Let's begin with a glutamate: the only acid among the strand residues that line this binding site, in company that is mostly tyrosine, phenylalanine and leucine. The target is an RHS repeat superfamily protein from Neisseria, possibly one domain of it, and the binder is a 94-residue minibinder. Every structure I describe, and every rise, fall or tie in binding, is a computed estimate, not a laboratory measurement.

Target sequence: MGHTFGYHYDKARRLVGLTNENGARYRFAYDVLDRLIAESGFDHKLTGYRYNAGNELVEQREFGDDASLAAKLMAQLGGQPVPKKDATPLSDDLDSQTPLRITEFKRDILGRLIHTLARDNDKVQETAYQYDLDGNLVRATNSQSIT

Starting binder, our first template: RLELIEVFFLQDGTLIDPDLDIEARPDGTVIIRTRDGDEVVFNPRRPNPRQYRSRGGILVIEIQILADDPDELIVRVQVLVGPEIRIILFVFRQ

Here is the predicted structure of the unmutated complex.
């Protein structure tokens, strides 16, 4: 017997949701440039993503399990009309919340990932990436420090 | 035992397969290969980074278990492919 795990797409054929056997829903949201900007998990964990002007991922923010915040955010993303002068863009709503973990993706002037820096509570985890003259990744070095 | 059911590339919702070959084994081992023969190997049941089996311009940045239900395992993986970060969703039956 198969299970009834559902996949949901918007009119642009982007994956916007999963439905598990209990009817709980995992949700994905995209901006007008088709970039993934937010997720709300089955447990209502929120994740937000930010991009630079070159459409490169530069930041990921992870928030706690907050069903009220998740419902509020996904109602704003779920095709409801954007309230006009009192409305905050979705990324601004996420920016006003305190994340549990922030991951930064830093690049050199050639756009290559050179650092991943993840902060949660009192720990900072960093990965440094090094490339040879042909642009091949040749080393990834992990480190952790306490702040 | 894990059976890979679906793979989604999330960062660009219209993203076509960027020439990545994905192989999954019943023990949960996942192998991602580029057209150039670069590869990374990881196992979501061991999210500790044995992803060090990487060669060339591909690396796993992060593995995160999004759901571990009796019937499904859902894993989001961030992969560095050359200069680009891909966000890939894996849906497994278990």
């Amino acid at each position: 017997m198969g299970h009834t795990f559902g996949y949901h797409y918007d009119k642009a054929r982007r994956l916007v949701g999963l439905t598990n056997e209990n009817g709980a829903r995992y949700r994905f949201a995209y901006d007008v440039l088709d970039r993934l900007i937010a997720e709300s998990g089955f447990d209502h964990k929120l994740t937000g993503y930010r991009y630079n002007a070159g459409n490169e991922l530069v930041e990921q923010r992870e928030f706690g399990d907050d069903a009220s915040l998740a419902a509020k955010l996904m109602a704003q993303l779920g095709g409801q009309p954007v309230p006009k002068k009192d409305a905050t863009p979705l990324s601004d709503d996420l920016d006003s919340q305190t994340p549990l973990r922030i991951t930064e993706f830093k690049r050199d002037i050639l756009g290559r990932l050179i650092h991943t820096l993840a902060r949660d509570n009192d720990k900072v985890q960093e990965t440094a990436y090094q490339y040879d003259l042909d642009g091949n990744l040749v080393r990834a070095t992990n480190s952790q420090s306490i702040t | 035992r894990l059976e890979l059911i679906e793979v989604f590339f999330l960062q660009d919702g219209t993203l076509i397969d960027p020439d990545l070959d994905i192989e999954a084994r019943p023990d949960g081992t996942v192998i991602i290969r580029t057209r150039d023969g670069d590869e990374v190997v990881f196992n979501p049941r061991r999210p500790n980074p044995r992803q060090y089996r990487s060669r060339g311009g591909i690396l796993v940045i992060e593995i995160q278990i999004l759901a571990d239900d009796p019937d499904e395992l859902i894993v989001r993986v961030q992969v560095l492919v050359g200069p680009e970060i891909r966000i890939i969703l894996f849906v497994f039956r278990q």

That glutamate is the target's E39. In the starting design, the binder's R76, on strand 6, forms a salt bridge with it and hydrogen-bonds to the target's Y49. Around this pair the contacts are greasier. Binder F8 rests against target Y7, Y9 and L15, binder L10 reaches L15, F28 and L36, and binder L59 covers Y129 and L137. There is strain too: binder D71 and E72 both lie near the target's E21, acid facing acid.

## Round 1: positions 14 and 74

Two swaps: T14→I in a loop and I74→N on strand 6. Together they are predicted to weaken binding, so the template stays as it is. T14 only grazes the target's D34, and I14 finds no lasting partner. I74 sits against the target's F5, while N74 turns up against F42 instead. A polar asparagine is probably a less comfortable neighbor for aromatic rings than isoleucine. Elsewhere F8 loses Y9 and I87 loses L36, so the disturbance spreads beyond the two swapped positions.

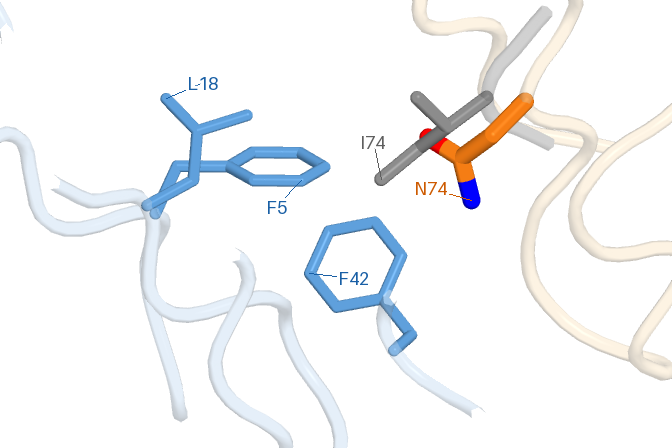
Close-up of I74→N, with the old side chain in gray, the new one in orange and target residues F5, L18 and F42 in blue. Here and below, any dashes link polar atoms that lie close in one sampled model; some don't hold up in repeat predictions, and the text doesn't count them.

## Round 2: positions 10 and 87

Now L10→F, in a loop, and I87→W, on strand 7. This pair makes a poorer predicted binder, and the template is kept. L10 nestles among the target's L15, F28 and L36; F10 just brushes L15 and Y30. I87 rests on L36 and Y49, but W87 only skims Y49. The likely reason is size: bulky rings may not settle where leucine and isoleucine fit. Binder L80 picks up Y129 and L137, yet the overall prediction still falls.

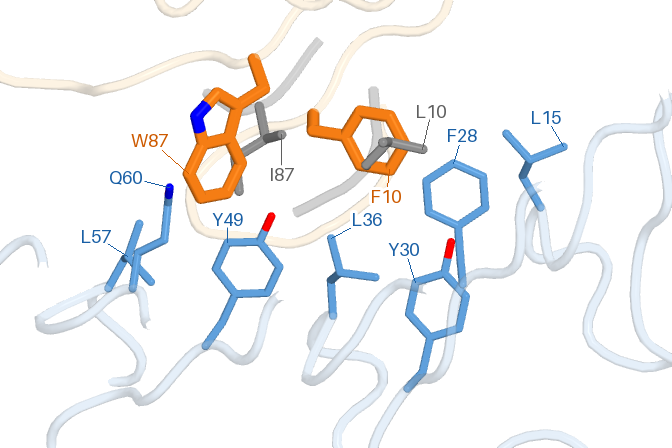
Close-up of L10→F and I87→W, with target residues L15, F28, Y30, L36, Y49, L57 and Q60 drawn.

## Round 3: positions 10 and 61

Position 10 returns, this time as L10→V, alongside I61→M on strand 5. Binding is again predicted to weaken, and the template doesn't move. V10 holds none of leucine's contacts with L15, F28 and L36, perhaps because its side chain is shorter. M61, by contrast, keeps the target's L113 and adds F105. The two swaps came together, so we can't divide the blame, but the visible losses are at position 10, and in the packing of F8 on Y9 and I87 on L36.

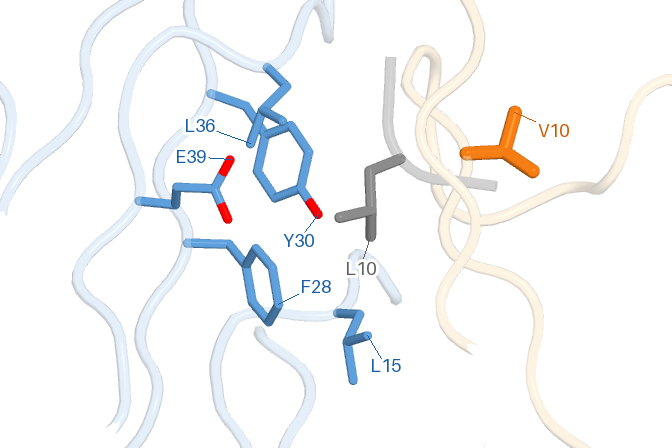
Close-up of L10→V, with target residues L15, F28, Y30, L36 and E39 drawn.

## Round 4: positions 61 and 91

Here the swaps are I61→L on strand 5 and V91→A on strand 7. The result is a better predicted binder, and it becomes the new template. L61 still covers the target's L113 and now meets Y129 as well, a greasy contact that M61 did not make and that may help. A91, though smaller than valine, stays against Y7. Nearby, binder D69 gains a hydrogen bond to the backbone of the target's E21, E72 gains one to Y7, and I74 now touches Y7 along with F5. Which swap matters more is unknown.

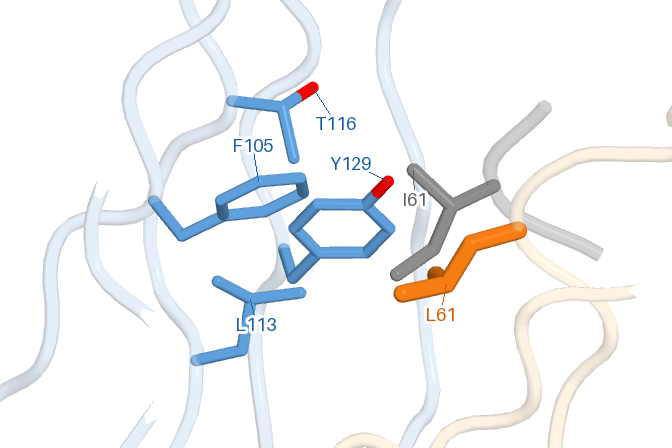
Close-up of I61→L, with target residues F105, L113, T116 and Y129 drawn.

## Round 5: positions 71 and 74

Next come D71→P, in a loop, and I74→H, on strand 6. The pair is predicted to weaken binding, so both are dropped. P71 removes an acid from beside the target's E21, which sounds helpful. H74 keeps F5 but exchanges its packing on Y7 for a hydrogen bond. Meanwhile D69 loses its hydrogen bond to E21's backbone, and E72 loses its own to Y7 while drifting close to E21. Those lost hydrogen bonds may outweigh the relief at position 71.

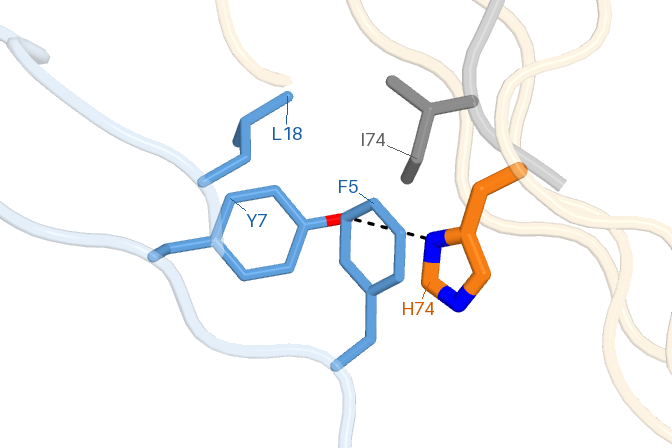
Close-up of I74→H, with target residues F5, Y7 and L18 drawn.

## Round 6: positions 8, 66, 69 and 89

Four swaps at once: F8→S on strand 1, L66→N and D69→A on strand 5, and L89→Q on strand 7. This variant is a far poorer predicted binder, and the template holds. The model can't place it with confidence, so its new contacts can't be read. What we do know is what the old residues were doing: F8 on Y7, Y9 and L15, L66 on Y26, L89 on F28, and D69 bonded to E21's backbone. Three greasy residues become polar, which probably suits those target surfaces badly.

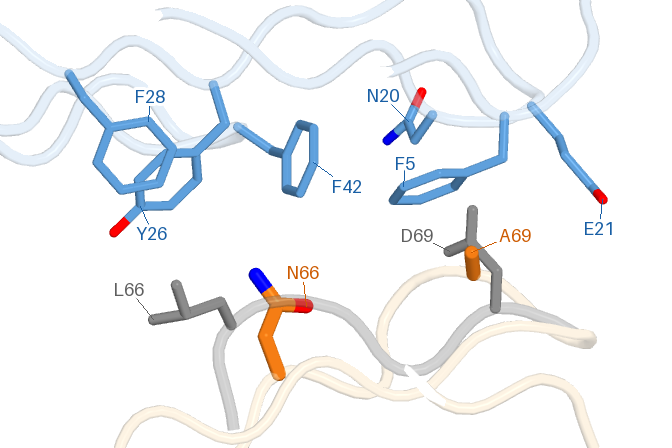
Close-up of L66→N and D69→A, with the variant laid onto the earlier design's pose and target residues F5, N20, E21, Y26, F28 and F42 drawn.

## Round 7: positions 8, 12, 85 and 89

Another set of four: F8→M on strand 1, D12→E in a loop, and I85→S and L89→M on strand 7. Predicted binding drops sharply, and the template is unchanged. Again there is no trustworthy placement to inspect. In the template, I85 sits against the target's L57 and F105, and small, polar serine is likely a weak replacement there. The methionines are still greasy, so polarity can't be the complaint at positions 8 and 89. With four swaps together, their individual effects stay hidden.

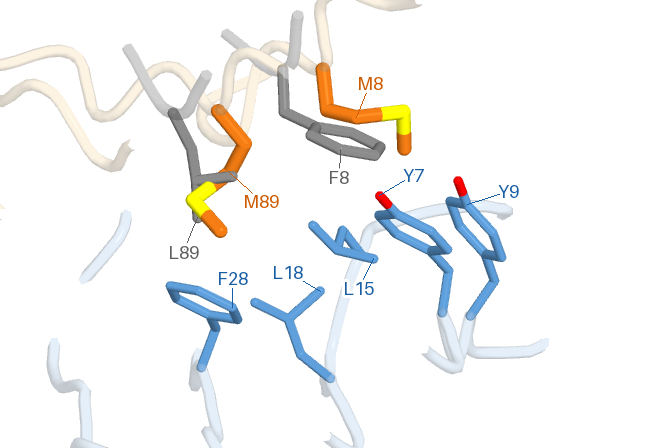
Close-up of F8→M and L89→M, with target residues Y7, Y9, L15, L18 and F28 drawn.

## Round 8: positions 6, 15, 69 and 76

The swaps are E6→R on strand 1, L15→N in a loop, D69→E on strand 5 and R76→H on strand 6. Together they are predicted to strengthen binding, and all four enter the template. E6 has no lasting partner, whereas R6 rests on the target's Y7; a positive charge can sit favorably against an aromatic ring, which may contribute. E69 gives up the backbone hydrogen bond but now touches F5 and E21, still acid near acid. H76 loses the salt bridge yet keeps a hydrogen bond and packing with E39. N15 touches nothing steadily, before or after.

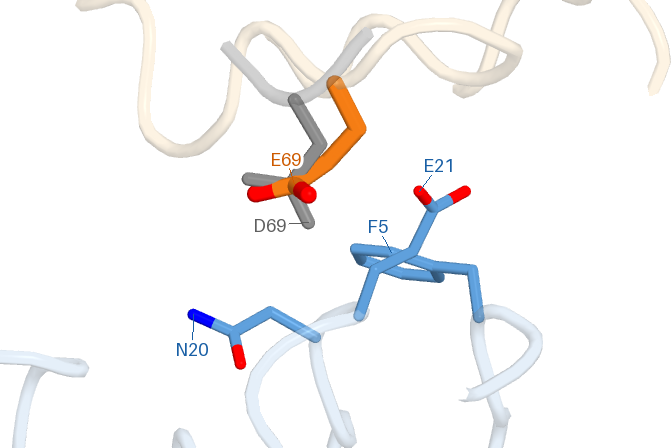
Close-up of D69→E, with target residues F5, N20 and E21 drawn.

## Round 9: positions 6 and 69

Two of those positions change again: R6→E, back to the starting residue, and E69→L. The variant is a much poorer predicted binder, and the template keeps R6 and E69. E6 only grazes F5 and Y7. L69 lies against the target's Y9 and R13, but the whole binder has taken up a different pose, so this isn't a simple exchange of one contact for another. Losing the positive charge beside Y7 may be part of the story; the contacts can't settle how much.

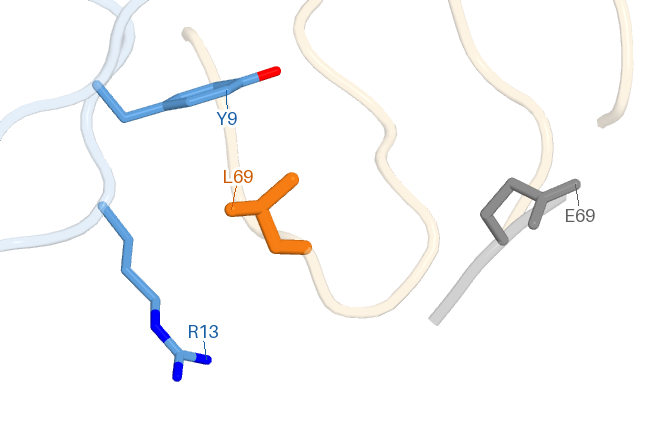
Close-up of E69→L, with the old binder laid onto the new pose and target residues Y9 and R13 drawn.

## Round 10: positions 11, 55, 56 and 76

Now Q11→E, R55→Y and G56→W, all in loops, plus H76→D on strand 6. Binding is predicted to weaken, and none of the four is carried forward. The clearest change is at the glutamate we opened with: H76 hydrogen-bonds to E39, while D76 puts a second acid beside it, and the two probably repel. E11 loses the backbone pairing with L36 that Q11 had. W56 loses the backbone hydrogen bonds that G56 makes to the target's G135 and N136. Y55, for its part, does gain packing on N136.

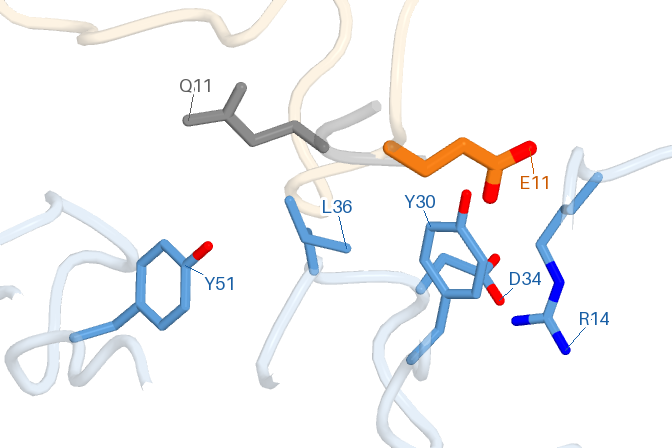
Close-up of Q11→E, with target residues R14, Y30, D34, L36 and Y51 drawn.

## Round 11: positions 83 and 87

This round brings P83→M, in a loop, and I87→V, on strand 7. Predicted binding is about unchanged, so the template stays. M83 keeps the backbone hydrogen bond to the target's R107 and spreads onto L110, G111 and R112. V87, one carbon smaller than isoleucine, holds L36 but lets go of Y49. A gain at one position and a loss at the other may roughly cancel.

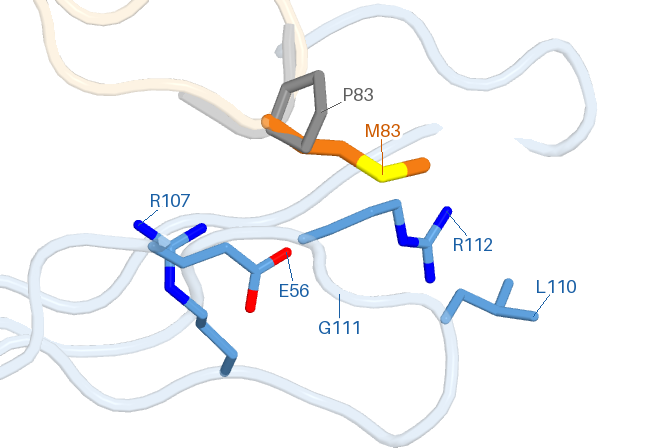
Close-up of P83→M, with target residues E56, R107, L110, G111 and R112 drawn.

## Round 12: positions 15, 53, 56 and 59

The swaps are N15→P, R53→F and G56→S in loops, and L59→I on strand 5. Overall the prediction hardly shifts, and the template is retained. F53 rests against the target's L137, where R53 only grazed it. S56 loses the backbone hydrogen bonds to G135 and N136. I59 covers Y129 and L137 just as L59 does, and P15, like N15, touches nothing steadily. The contacts don't say whether small effects are offsetting one another here.

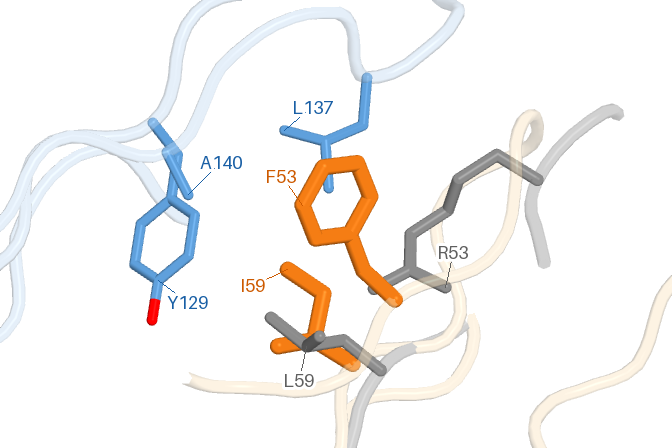
Close-up of R53→F and L59→I, with target residues Y129, L137 and A140 drawn.

## Round 13: positions 11 and 84

Two swaps: Q11→R in a loop and E84→Y at strand 7. This is a better predicted binder, and both become part of the template. R11 keeps the backbone pairing with L36 and adds a salt bridge to the target's D34, a hydrogen bond to A12's backbone, and packing on R14, Y30 and D34. Opposite charges meeting at D34 plausibly help, even with R14 uncomfortably close. E84 had no steady partner; Y84 lies against N55 and E56. The credit belongs to the pair, since neither was tried alone.

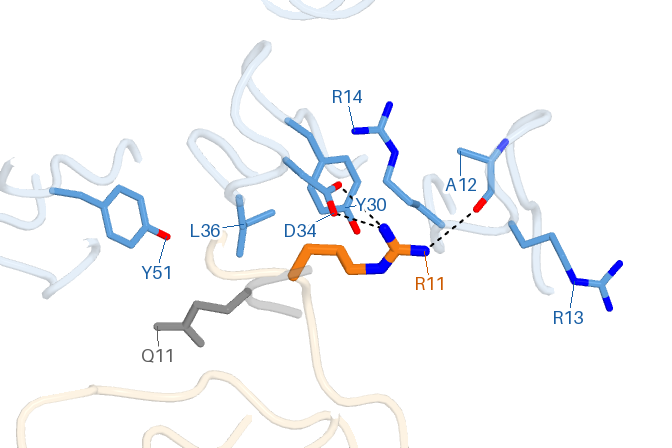
Close-up of Q11→R, with target residues A12, R13, R14, Y30, D34, L36 and Y51 drawn.

## Round 14: positions 59 and 84

L59→M on strand 5 is joined by Y84→L on strand 7. The pair is predicted to weaken binding, so L59 and Y84 remain. M59 keeps both of its target neighbors, Y129 and L137. L84, however, merely brushes N55 and E56, perhaps because a purely greasy side chain suits those polar residues less well than tyrosine. R11 also loses its packing on Y30, and P83 loses E56.

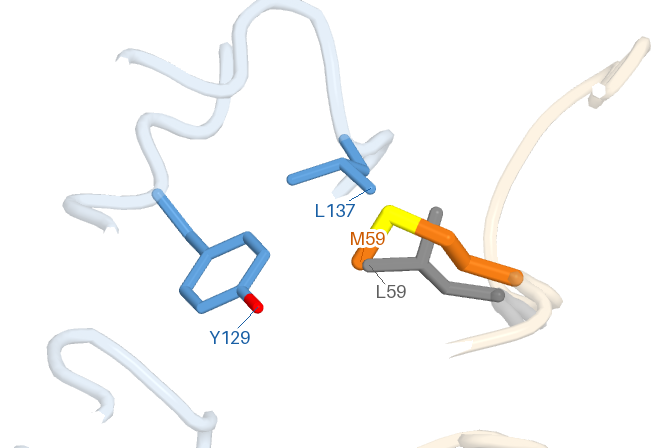
Close-up of L59→M, with target residues Y129 and L137 drawn.

## Round 15: positions 54 and 59

S54→A, in a loop, comes with L59→I, on strand 5. Predicted binding stays level, and the template doesn't change. S54 scarcely meets L137, and A54 has no lasting contact at all. I59 again covers Y129 and L137. With so little altered at the interface, a flat result is unsurprising.

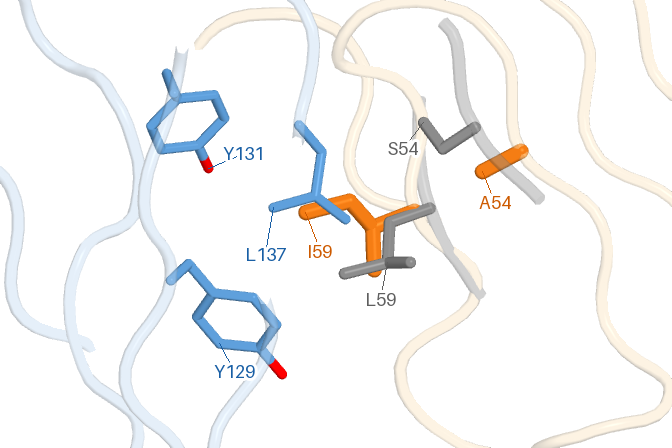
Close-up of S54→A and L59→I, with target residues Y129, Y131 and L137 drawn.

## Round 16: positions 11, 55, 69 and 74

Four swaps: R11→D and R55→H in loops, E69→M on strand 5 and I74→Y on strand 6. The combination is a far poorer predicted binder, and the template stands. D11 keeps only the backbone pairing with L36; an acid can't replace arginine's salt bridge to the target's acidic D34, a likely part of the loss. M69 still touches F5 and E21. Y74 keeps F5 and Y7 and even adds a hydrogen bond, so local contacts don't explain any penalty there.

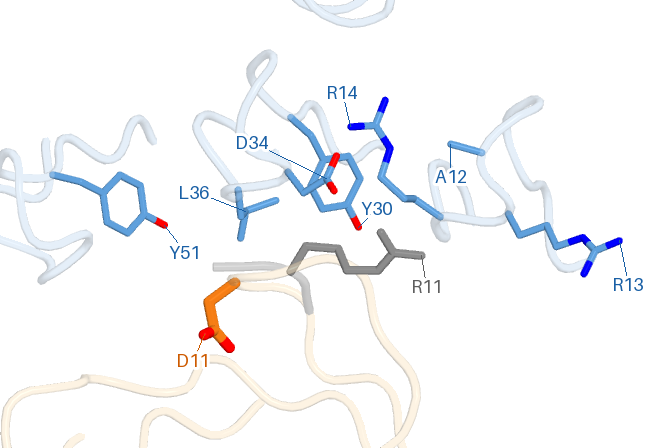
Close-up of R11→D, with target residues A12, R13, R14, Y30, D34, L36 and Y51 drawn.

## What this target wants from a binder

The best predicted design is the template from round 13, computed to bind far better than the start. It carries R6, R11, N15, L61, E69, H76, Y84 and A91.

Final binder: RLELIRVFFLRDGTNIDPDLDIEARPDGTVIIRTRDGDEVVFNPRRPNPRQYRSRGGILVLEIQILADEPDELIVHVQVLVGPYIRIILFAFRQ

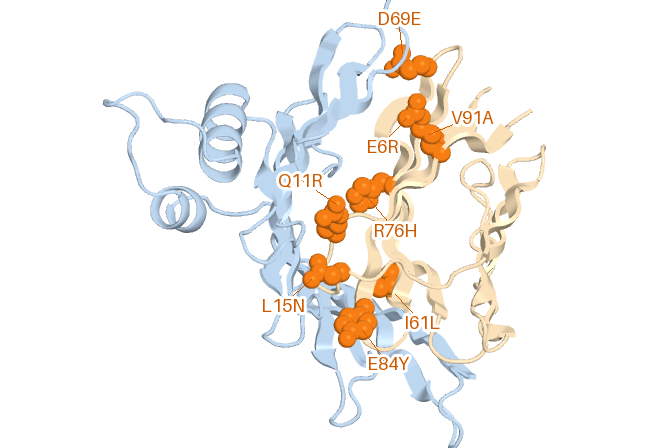
The whole final complex, with the target in pale blue, the binder in pale orange and the side chains that differ from the start as orange spheres.

The predictions favor greasy side chains where the target shows rings and leucines: F8 over Y7, Y9 and L15, L10 among L15, F28 and L36, I74 on F5 and Y7, and L89 on F28. Every replacement tried at these four positions came in a variant predicted to be worse, though always with other swaps. L61 is favored over L113. Position 59 is more forgiving: isoleucine twice left the prediction level, while methionine appeared only in a poorer pair.

Charge needs matching to its place. Arginine is favored at position 11, facing D34, and at position 6, beside Y7; acids tried at either position came in poorer variants. Near E39, histidine is favored and aspartate looks unwise. Position 84 favors tyrosine against N55 and E56. Position 69 favors glutamate despite the nearby E21, and the contacts don't fully explain why.

So the advice the predictions favor is this: keep the greasy core at its present size, put positive charge by D34, and keep new acids away from D34 and E39. Since every round combined swaps, testing them singly would be the natural way to learn which ones matter.